Scientist: The target is a helix-turn-helix domain-containing protein from Caulobacter: MTSRLPGILGEIEDVAGTEAALQLARERGGTEMKFSGRPGGALARIVGDTAAAKITELLGTEKYCIPMATVRGERARREAAAQLVAKGFSTAKAALTVGVHQRTVERLRSPSKPMSKEPKLPGFDD

The starting nanobody, numbered sequentially like the target, is: DVQLQASGGGSVQAGGSLRLSCVASQNIFSGHLLGWYRQVPGSQRERVALIKGRRTNYAGSVEGRFTISRDNAKNSIYLQMNNLKPEDSAVYYCRAITWHDYWGQGTQVTVSS

The two are predicted to dock like this:
């Protein structure tokens, strides 16, 4: 299956639709977020009350890492990361941008490092 | 690279039981959403069960018959499948959902009537 949105966004799309998943990535991508099933809560303000209820029915009120990227398919994400690194992005920034683990991007790296700081991606150190 | 290895599939008669196992090559299960999915040829992969912490979620078609569990010390998750039906026949995949997807290679379950 190469057409899924990354990580938790694919599960959200399944139950709440593409628009809800993309809006969540837009608003909270690259962060950890505790989901709330309550109407008017933080999740509901992003995706709407109905979508928030469907999402929390599946996923509960747990904390999740929200990917920044909405590129479908692991191969396409790896290719996008390689292009960003080739343009001078750090491996950390490229990984966050496309929604893959930094170690994956490090294995794809080509000759130059960006000048910017390389933060760790959220969601692996809970 | 992280690898997930699913095992425990096989052929059983309807009404029988199987226990699937999935072991990770690294400690990636703690703190993450984990699950089992299944796929028959020509169909999309279907979510069967999810677990995070002590919370579980099941597809309606398997609720009451299947139980997902986790053993963090062994880097493993399991799917206990009871009262199997022919429509449960599929390739079963384990998954670890972080901001990145990790999928097992799958294990075949075949239930004959």
């Amino acid at each position: 299956m190469t057409s899924r949105l990354p990580g938790i966004l694919g599960e959200i799309e399944d139950v709440a639709g593409t628009e809800a998943a993309l809006q969540l990535a837009r608003e909270r991508g690259g962060t950890e977020m505790k989901f709330s099933g309550r109407p008017g809560g933080a999740l509901a303000r992003i995706v709407g009350d109905t979508a928030a209820a469907k999402i929390t029915e599946l996923l509960g009120t747990e904390k999740y890492c929200i990917p920044m990227a909405t590129v479908r398919g692991e191969r396409a994400r790896r290719e996008a990361a390689a292009q960003l690194v080739a343009k001078g992005f750090s491996t950390a920034k490229a990984a966050l941008t496309v929604g893959v683990h930094q170690r994956t991007v490090e294995r794809l790296r080509s000759p130059s490092k960006p000048m910017s700081k390389e933060p760790k991606l959220p969601g692996f150190d809970d | 690279d992280v690898q997930l290895q699913a095992s425990g599939g096989g052929s059983v008669q309807a009404g029988g039981s199987l226990r699937l196992s999935c072991v990770a090559s690294q400690n990636i299960f703690s703190g993450h959403l984990l699950g089992w999915y299944r796929q028959v040829p020509g169909s999309q992969r279907e979510r069967v069960a999810l677990i995070k912490g002590r919370r579980t979620n099941y597809a309606g078609s398997v609720e009451g018959r299947f139980t997902i569990s986790r053993d963090n010390a062994k880097n493993s998750i399991y799917l206990q499948m009871n009262n199997l039906k022919p429509e449960d026949s599929a390739v079963y995949y384990c998954r670890a959902i972080t901001w990145h997807d990790y999928w097992g290679q799958g294990t075949q379950v075949t239930v004959s009537s």

Colleague: All the structures and outcomes here are computed predictions, and none has been tested at the bench.

Scientist: The first trial is L33Y, in the binder's CDR1, where leucine rests against target Y64. What happens?

Colleague: Predicted binding is much weaker, and no reliable bound arrangement emerges. Tyrosine may be too bulky for the space beside Y64. The starting design remains the parent, the best design so far.

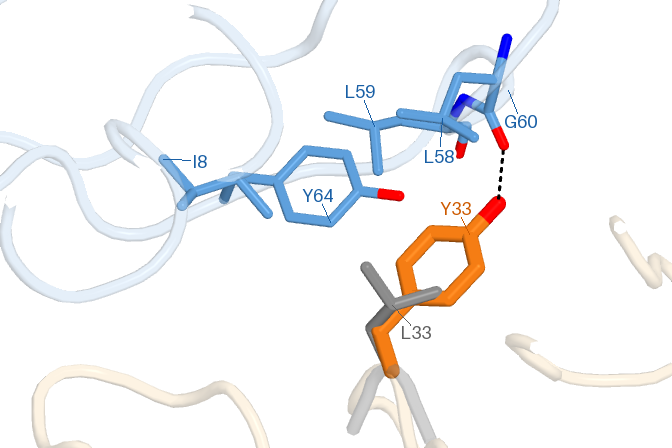
L33Y near target L58, L59 and Y64, with the old side chain in gray, the new one in orange and target residues in blue. Here and below, any dashes link polar atoms that lie close in one sampled model; the text counts only contacts that most of the models share.

Scientist: What about H32Y/L33N/R95K? Binder H32 grazes target F124 and D126, and L33 meets Y64. In CDR3, R95 forms a salt bridge with target E11, close to the target's positively charged R4.

Colleague: Predicted affinity falls sharply. Yet Y32 lies against target F124, N33 hydrogen-bonds to Y64, and K95 keeps the salt bridge. These contacts don't explain the drop, and no single mutation can be blamed.

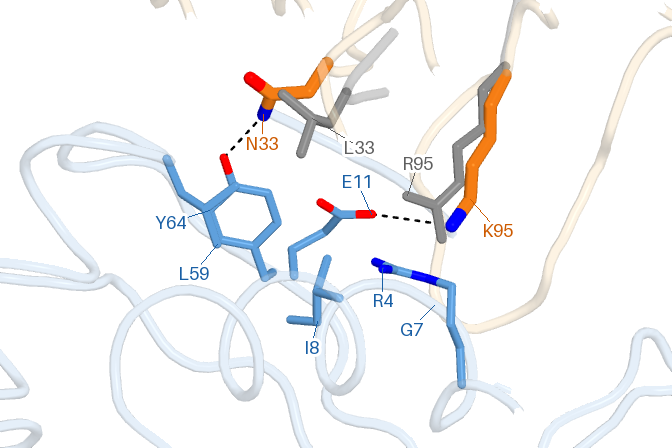
R95K and L33N with target R4, E11 and Y64.

Scientist: T98I changes a CDR3 threonine that only brushes target G7, I8 and F124. Does it matter?

Colleague: It is predicted to be harmless but no improvement, so the parent stays. Isoleucine just skims target C65, probably burying too little surface to help.

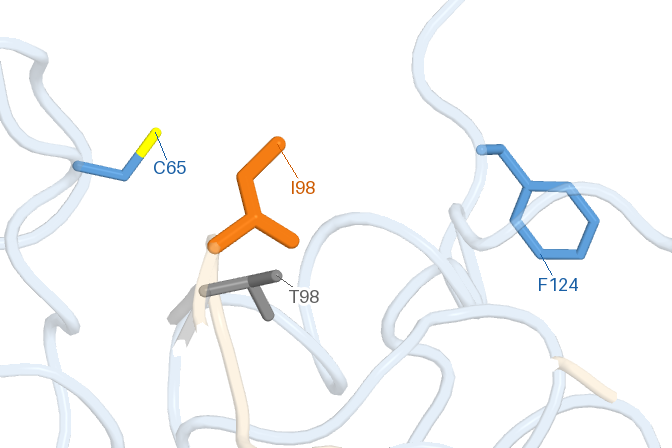
T98I beside target C65 and F124.

Scientist: In CDR2, R55 hydrogen-bonds to the backbone of target E57 and L58 and touches L59 and G60. How does R55Q fare?

Colleague: Predicted binding is stronger, and this becomes the parent. Glutamine sits against target G60 and E62 and hydrogen-bonds to both the backbone and side chain of T61. The shorter, neutral amide seems to suit this loop.

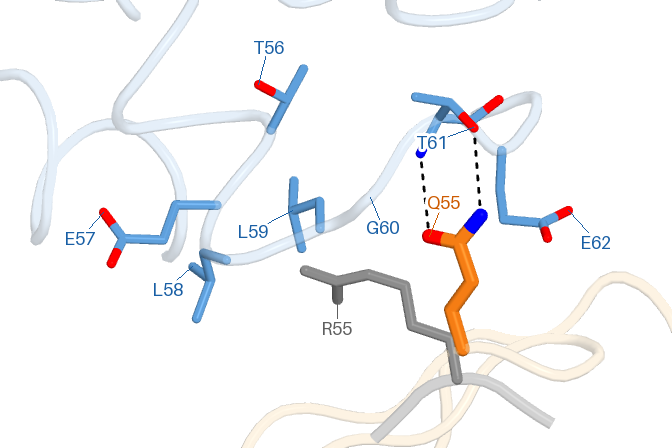
R55Q along the target stretch from T56 to E62.

Scientist: Nearby, binder K52 contacts target E62 and Y64 and hydrogen-bonds to the backbone of K63. What does K52R do?

Colleague: It is predicted to diminish binding. Arginine keeps the charge and the contacts with E62 and Y64, but loses the backbone hydrogen bond, which may be the cost.

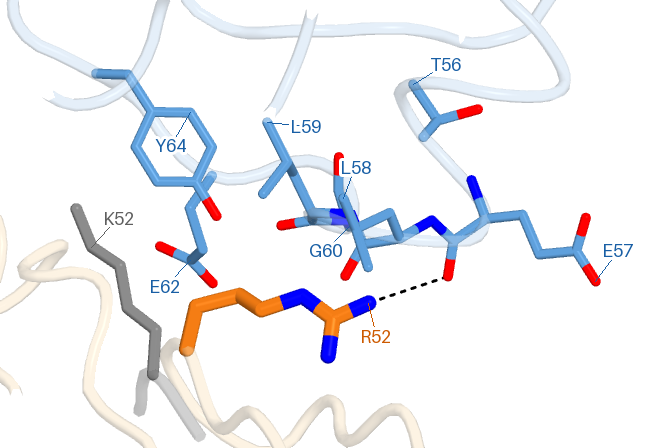
K52R with target G60, E62 and Y64.

Scientist: And I97K, where the CDR3 isoleucine lies against target G7?

Colleague: Predicted affinity is far lower, and the binder cannot be placed with confidence. A likely reason is that lysine brings a charge to a close-fitting spot better suited to a nonpolar side chain.

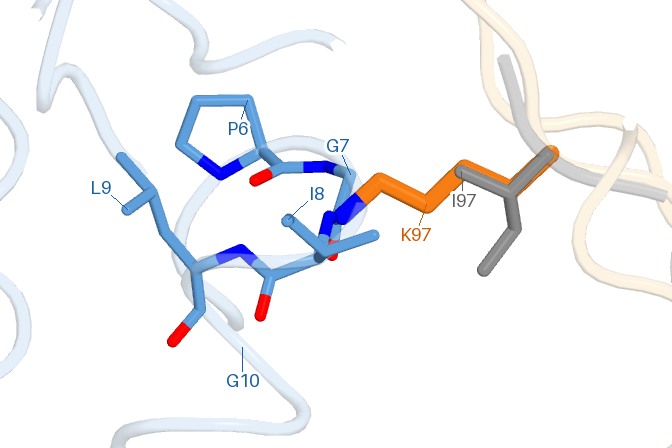
I97K laid onto the parent's pose, with target P6 through G10.

Scientist: K52F returns to the lysine that touches target E62 and Y64 and bonds to the K63 backbone. What comes of a phenyl ring?

Colleague: Predicted binding is weaker. The ring contacts target L58, L59, G60 and E62, but leaves Y64 and cannot make the bond to K63. Binder Q55 also loses its bond to the target's T61 backbone. The added packing apparently doesn't repay those losses.

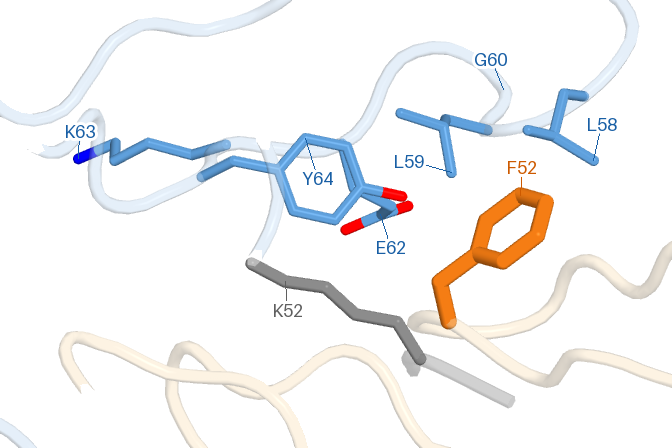
K52F among target L58, L59, E62, K63 and Y64.

Scientist: H100 in CDR3 hydrogen-bonds to the backbone of target V100 and leans on H101. What about H100K?

Colleague: That is predicted to be harmful. Lysine finds no lasting contact, and binder Q55 loses its bond to the side chain of target T61. A compact ring probably fits here better than a flexible chain.

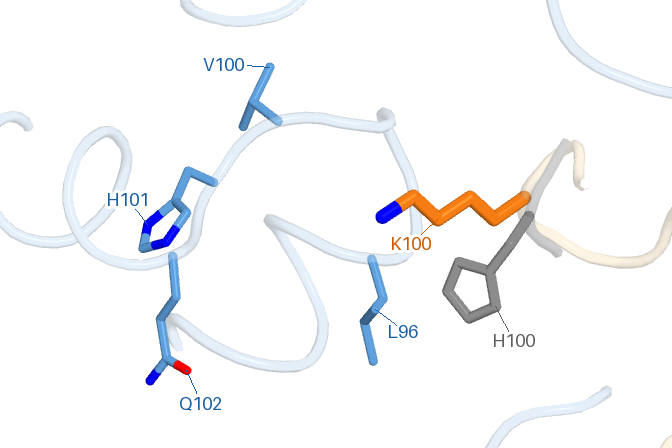
H100K near target L96, V100 and H101.

Scientist: Next is L33F/R95L/Y102V. In the parent, L33 touches target L59 and Y64, R95 pairs with target E11 near R4, and Y102 rests on target H101.

Colleague: Predicted affinity falls steeply, leaving no trustworthy complex to inspect. Crowding at 33, removal of the salt-bridging charge at 95 and loss of the ring at 102 could each contribute, but this trial can't separate them.

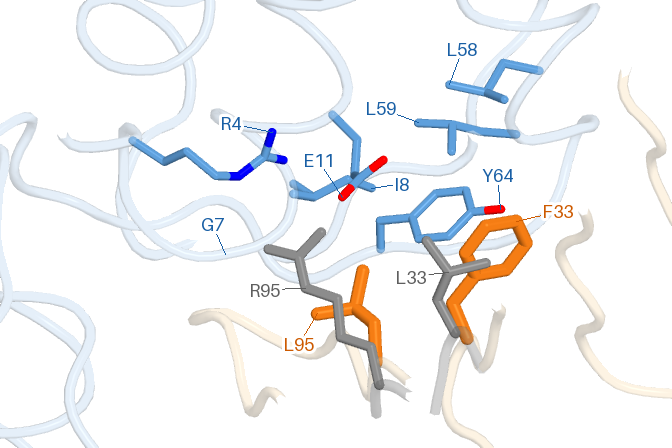
L33F and R95L with target R4, E11, L59 and Y64.

Scientist: How about L50I, at the CDR2 leucine that meets target L58?

Colleague: Predicted affinity is essentially unchanged, and the parent keeps leucine. Isoleucine meets L58 too, so this hydrophobic contact appears to tolerate either shape.

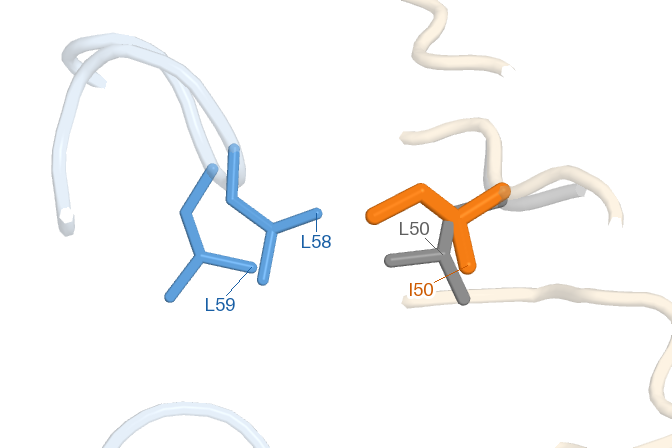
L50I beside target L58 and L59.

Scientist: K52H replaces the lysine that sits against target E62 and Y64 and bonds to the backbone of K63. What is the result?

Colleague: It is predicted to boost binding, and joins R55Q in the parent. Histidine preserves all those interactions, while binder Q44 gains contact with target M1, and I97 with target I8. Lysine and histidine both make the backbone bond that arginine and phenylalanine lack, which suggests it matters. Histidine may have the edge because it is less flexible.

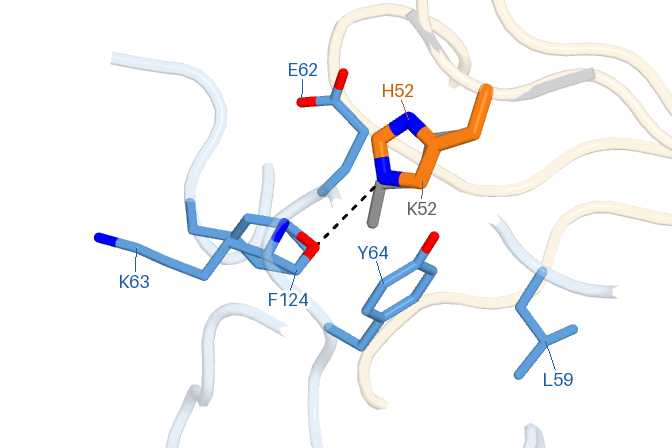
K52H with target E62, K63 and Y64.

Scientist: G31 in CDR1 has no consistent contact with the target. What does G31I bring?

Colleague: Predicted affinity is lower. Isoleucine only grazes target K63, and the binder shifts, with L33 reaching target L59 and Q44 leaving target M1. Glycine may allow a loop shape that a branched residue resists.

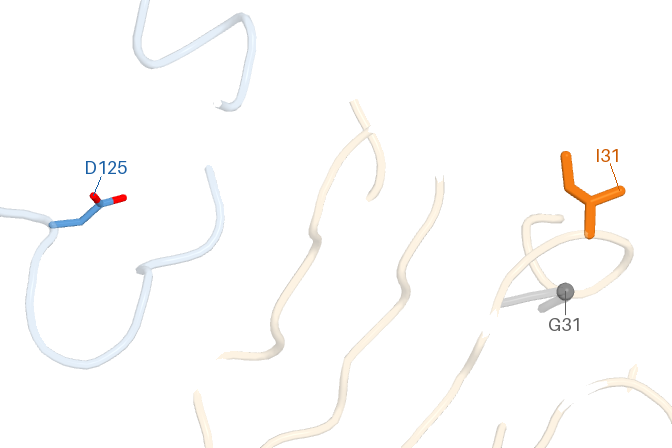
G31I with target D125.

Scientist: And D101V? That CDR3 aspartate makes just a glancing contact with target G7.

Colleague: It is predicted to be very harmful, with no dependable binding geometry. So light a contact doesn't account for that. Perhaps the aspartate supports the shape of CDR3.

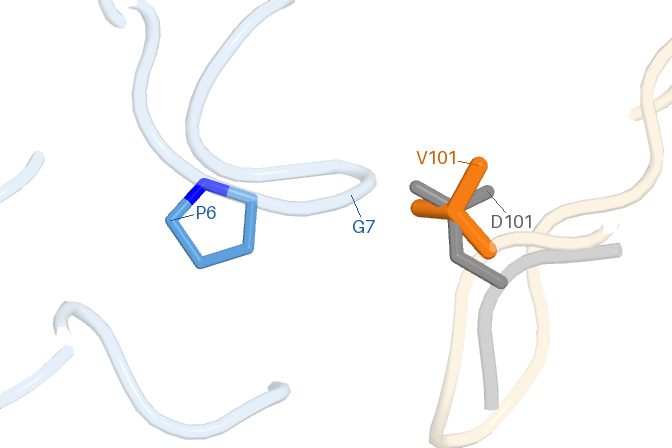
D101V near target P6 and G7.

Scientist: Binder H32 has no stable target contact in this parent. How does H32T turn out?

Colleague: Predicted binding is weaker. Threonine has no stable contact either. Elsewhere, binder L33 picks up target L59, while Q55 loses a hydrogen bond to target E62. The effect is presumably indirect, perhaps through the positioning of CDR1.

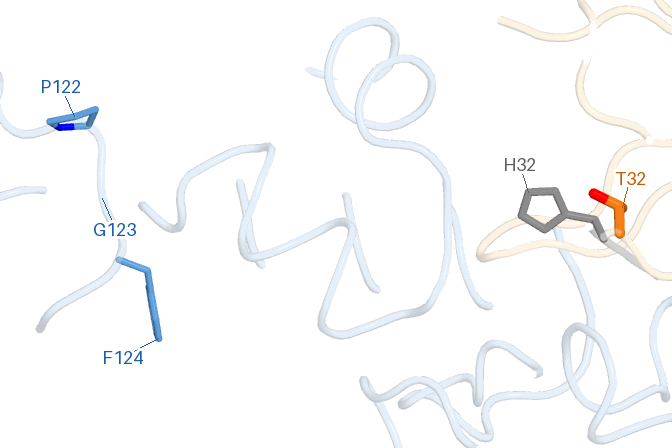
H32T with target P122, G123 and F124.

Scientist: Y102F removes the hydroxyl from the binder tyrosine that rests on target H101. What follows?

Colleague: Predicted affinity falls, so tyrosine stays. Phenylalanine holds no persistent contact, suggesting that the hydroxyl helps keep the ring against H101.

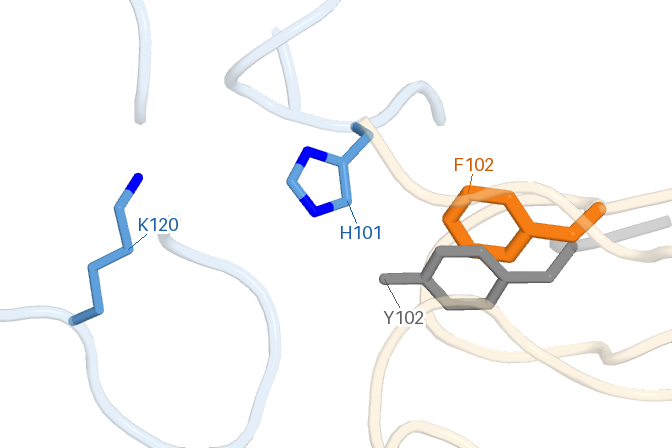
Y102F with target H101 and K120.

Scientist: What about Q55F/I97L/T98S? Binder Q55 touches target G60 and hydrogen-bonds to T61 and E62. Binder I97 lies against target G7 and I8, and T98 brushes target C65.

Colleague: Together they are predicted to be helpful, and all three are kept. F55 trades the hydrogen bonds for packing against target L58, L59 and G60. L97 and S98 keep their predecessors' contacts, and binder R95 is no longer close to target R4. Covering the leucines and easing charge repulsion are plausible reasons, though no mutation can be credited alone.

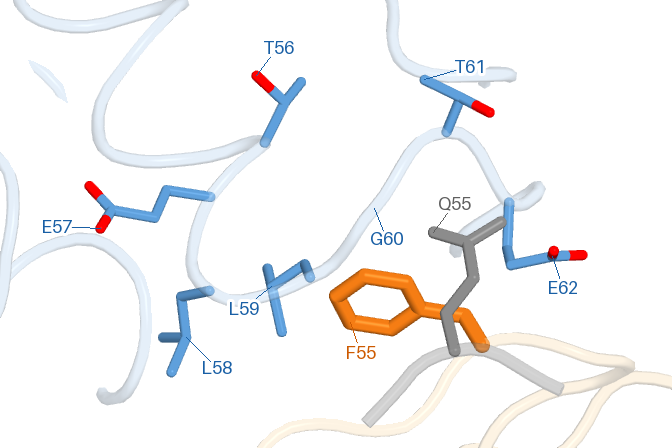
Q55F with target L58, L59, G60, T61 and E62.

Scientist: Which design is best overall?

Colleague: That one, with predicted binding far stronger than at the start and a confidently modelled interface. It carries K52H/R55F/I97L/T98S relative to the starting nanobody: DVQLQASGGGSVQAGGSLRLSCVASQNIFSGHLLGWYRQVPGSQRERVALIHGRFTNYAGSVEGRFTISRDNAKNSIYLQMNNLKPEDSAVYYCRALSWHDYWGQGTQVTVSS

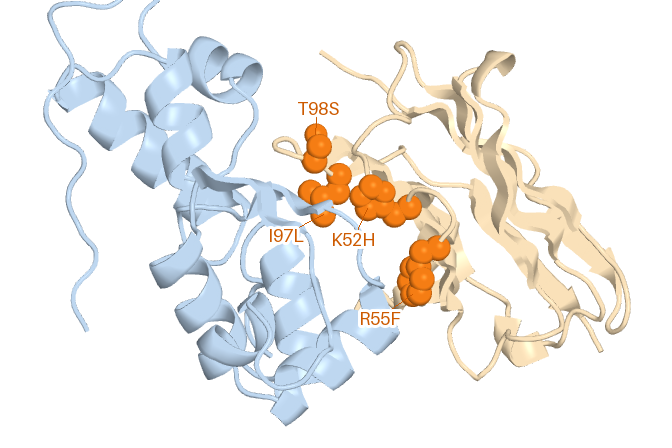
The final complex, with the target in pale blue, the binder in pale orange and side chains that differ from the start as orange spheres.

Scientist: So what does this target want from a binder?

Colleague: The predictions favor positive and polar partners for the acidic residues on its early helix. Binder R47 forms salt bridges with target E11 and D14, while binder R95 and Y37 meet E11 with a salt bridge and a hydrogen bond, respectively.

They also favor well-fitted nonpolar side chains: leucine at binder 33 against target Y64, leucine or isoleucine at 50 against target L58, and the same kind at 97 against target G7 and I8. Binder W99, never varied, covers a broad target patch including T31, C65, I66 and L96.

At binder 52, the preference is for a side chain that hydrogen-bonds to the target's K63 backbone, with histidine the best of those tried. At 55, glutamine improves on arginine, and phenylalanine over target L58 and L59 does better still in the company of L97 and S98. Binder H100 and Y102 supply polar rings against target H101.

The predictions argue against tyrosine at binder 33, lysine at 97 or 100, giving up the backbone bond at 52, and removing the hydroxyl at 102. They also favor keeping binder G31, H32 and D101: these hardly touch the target, yet each replacement tried alone lowers predicted affinity.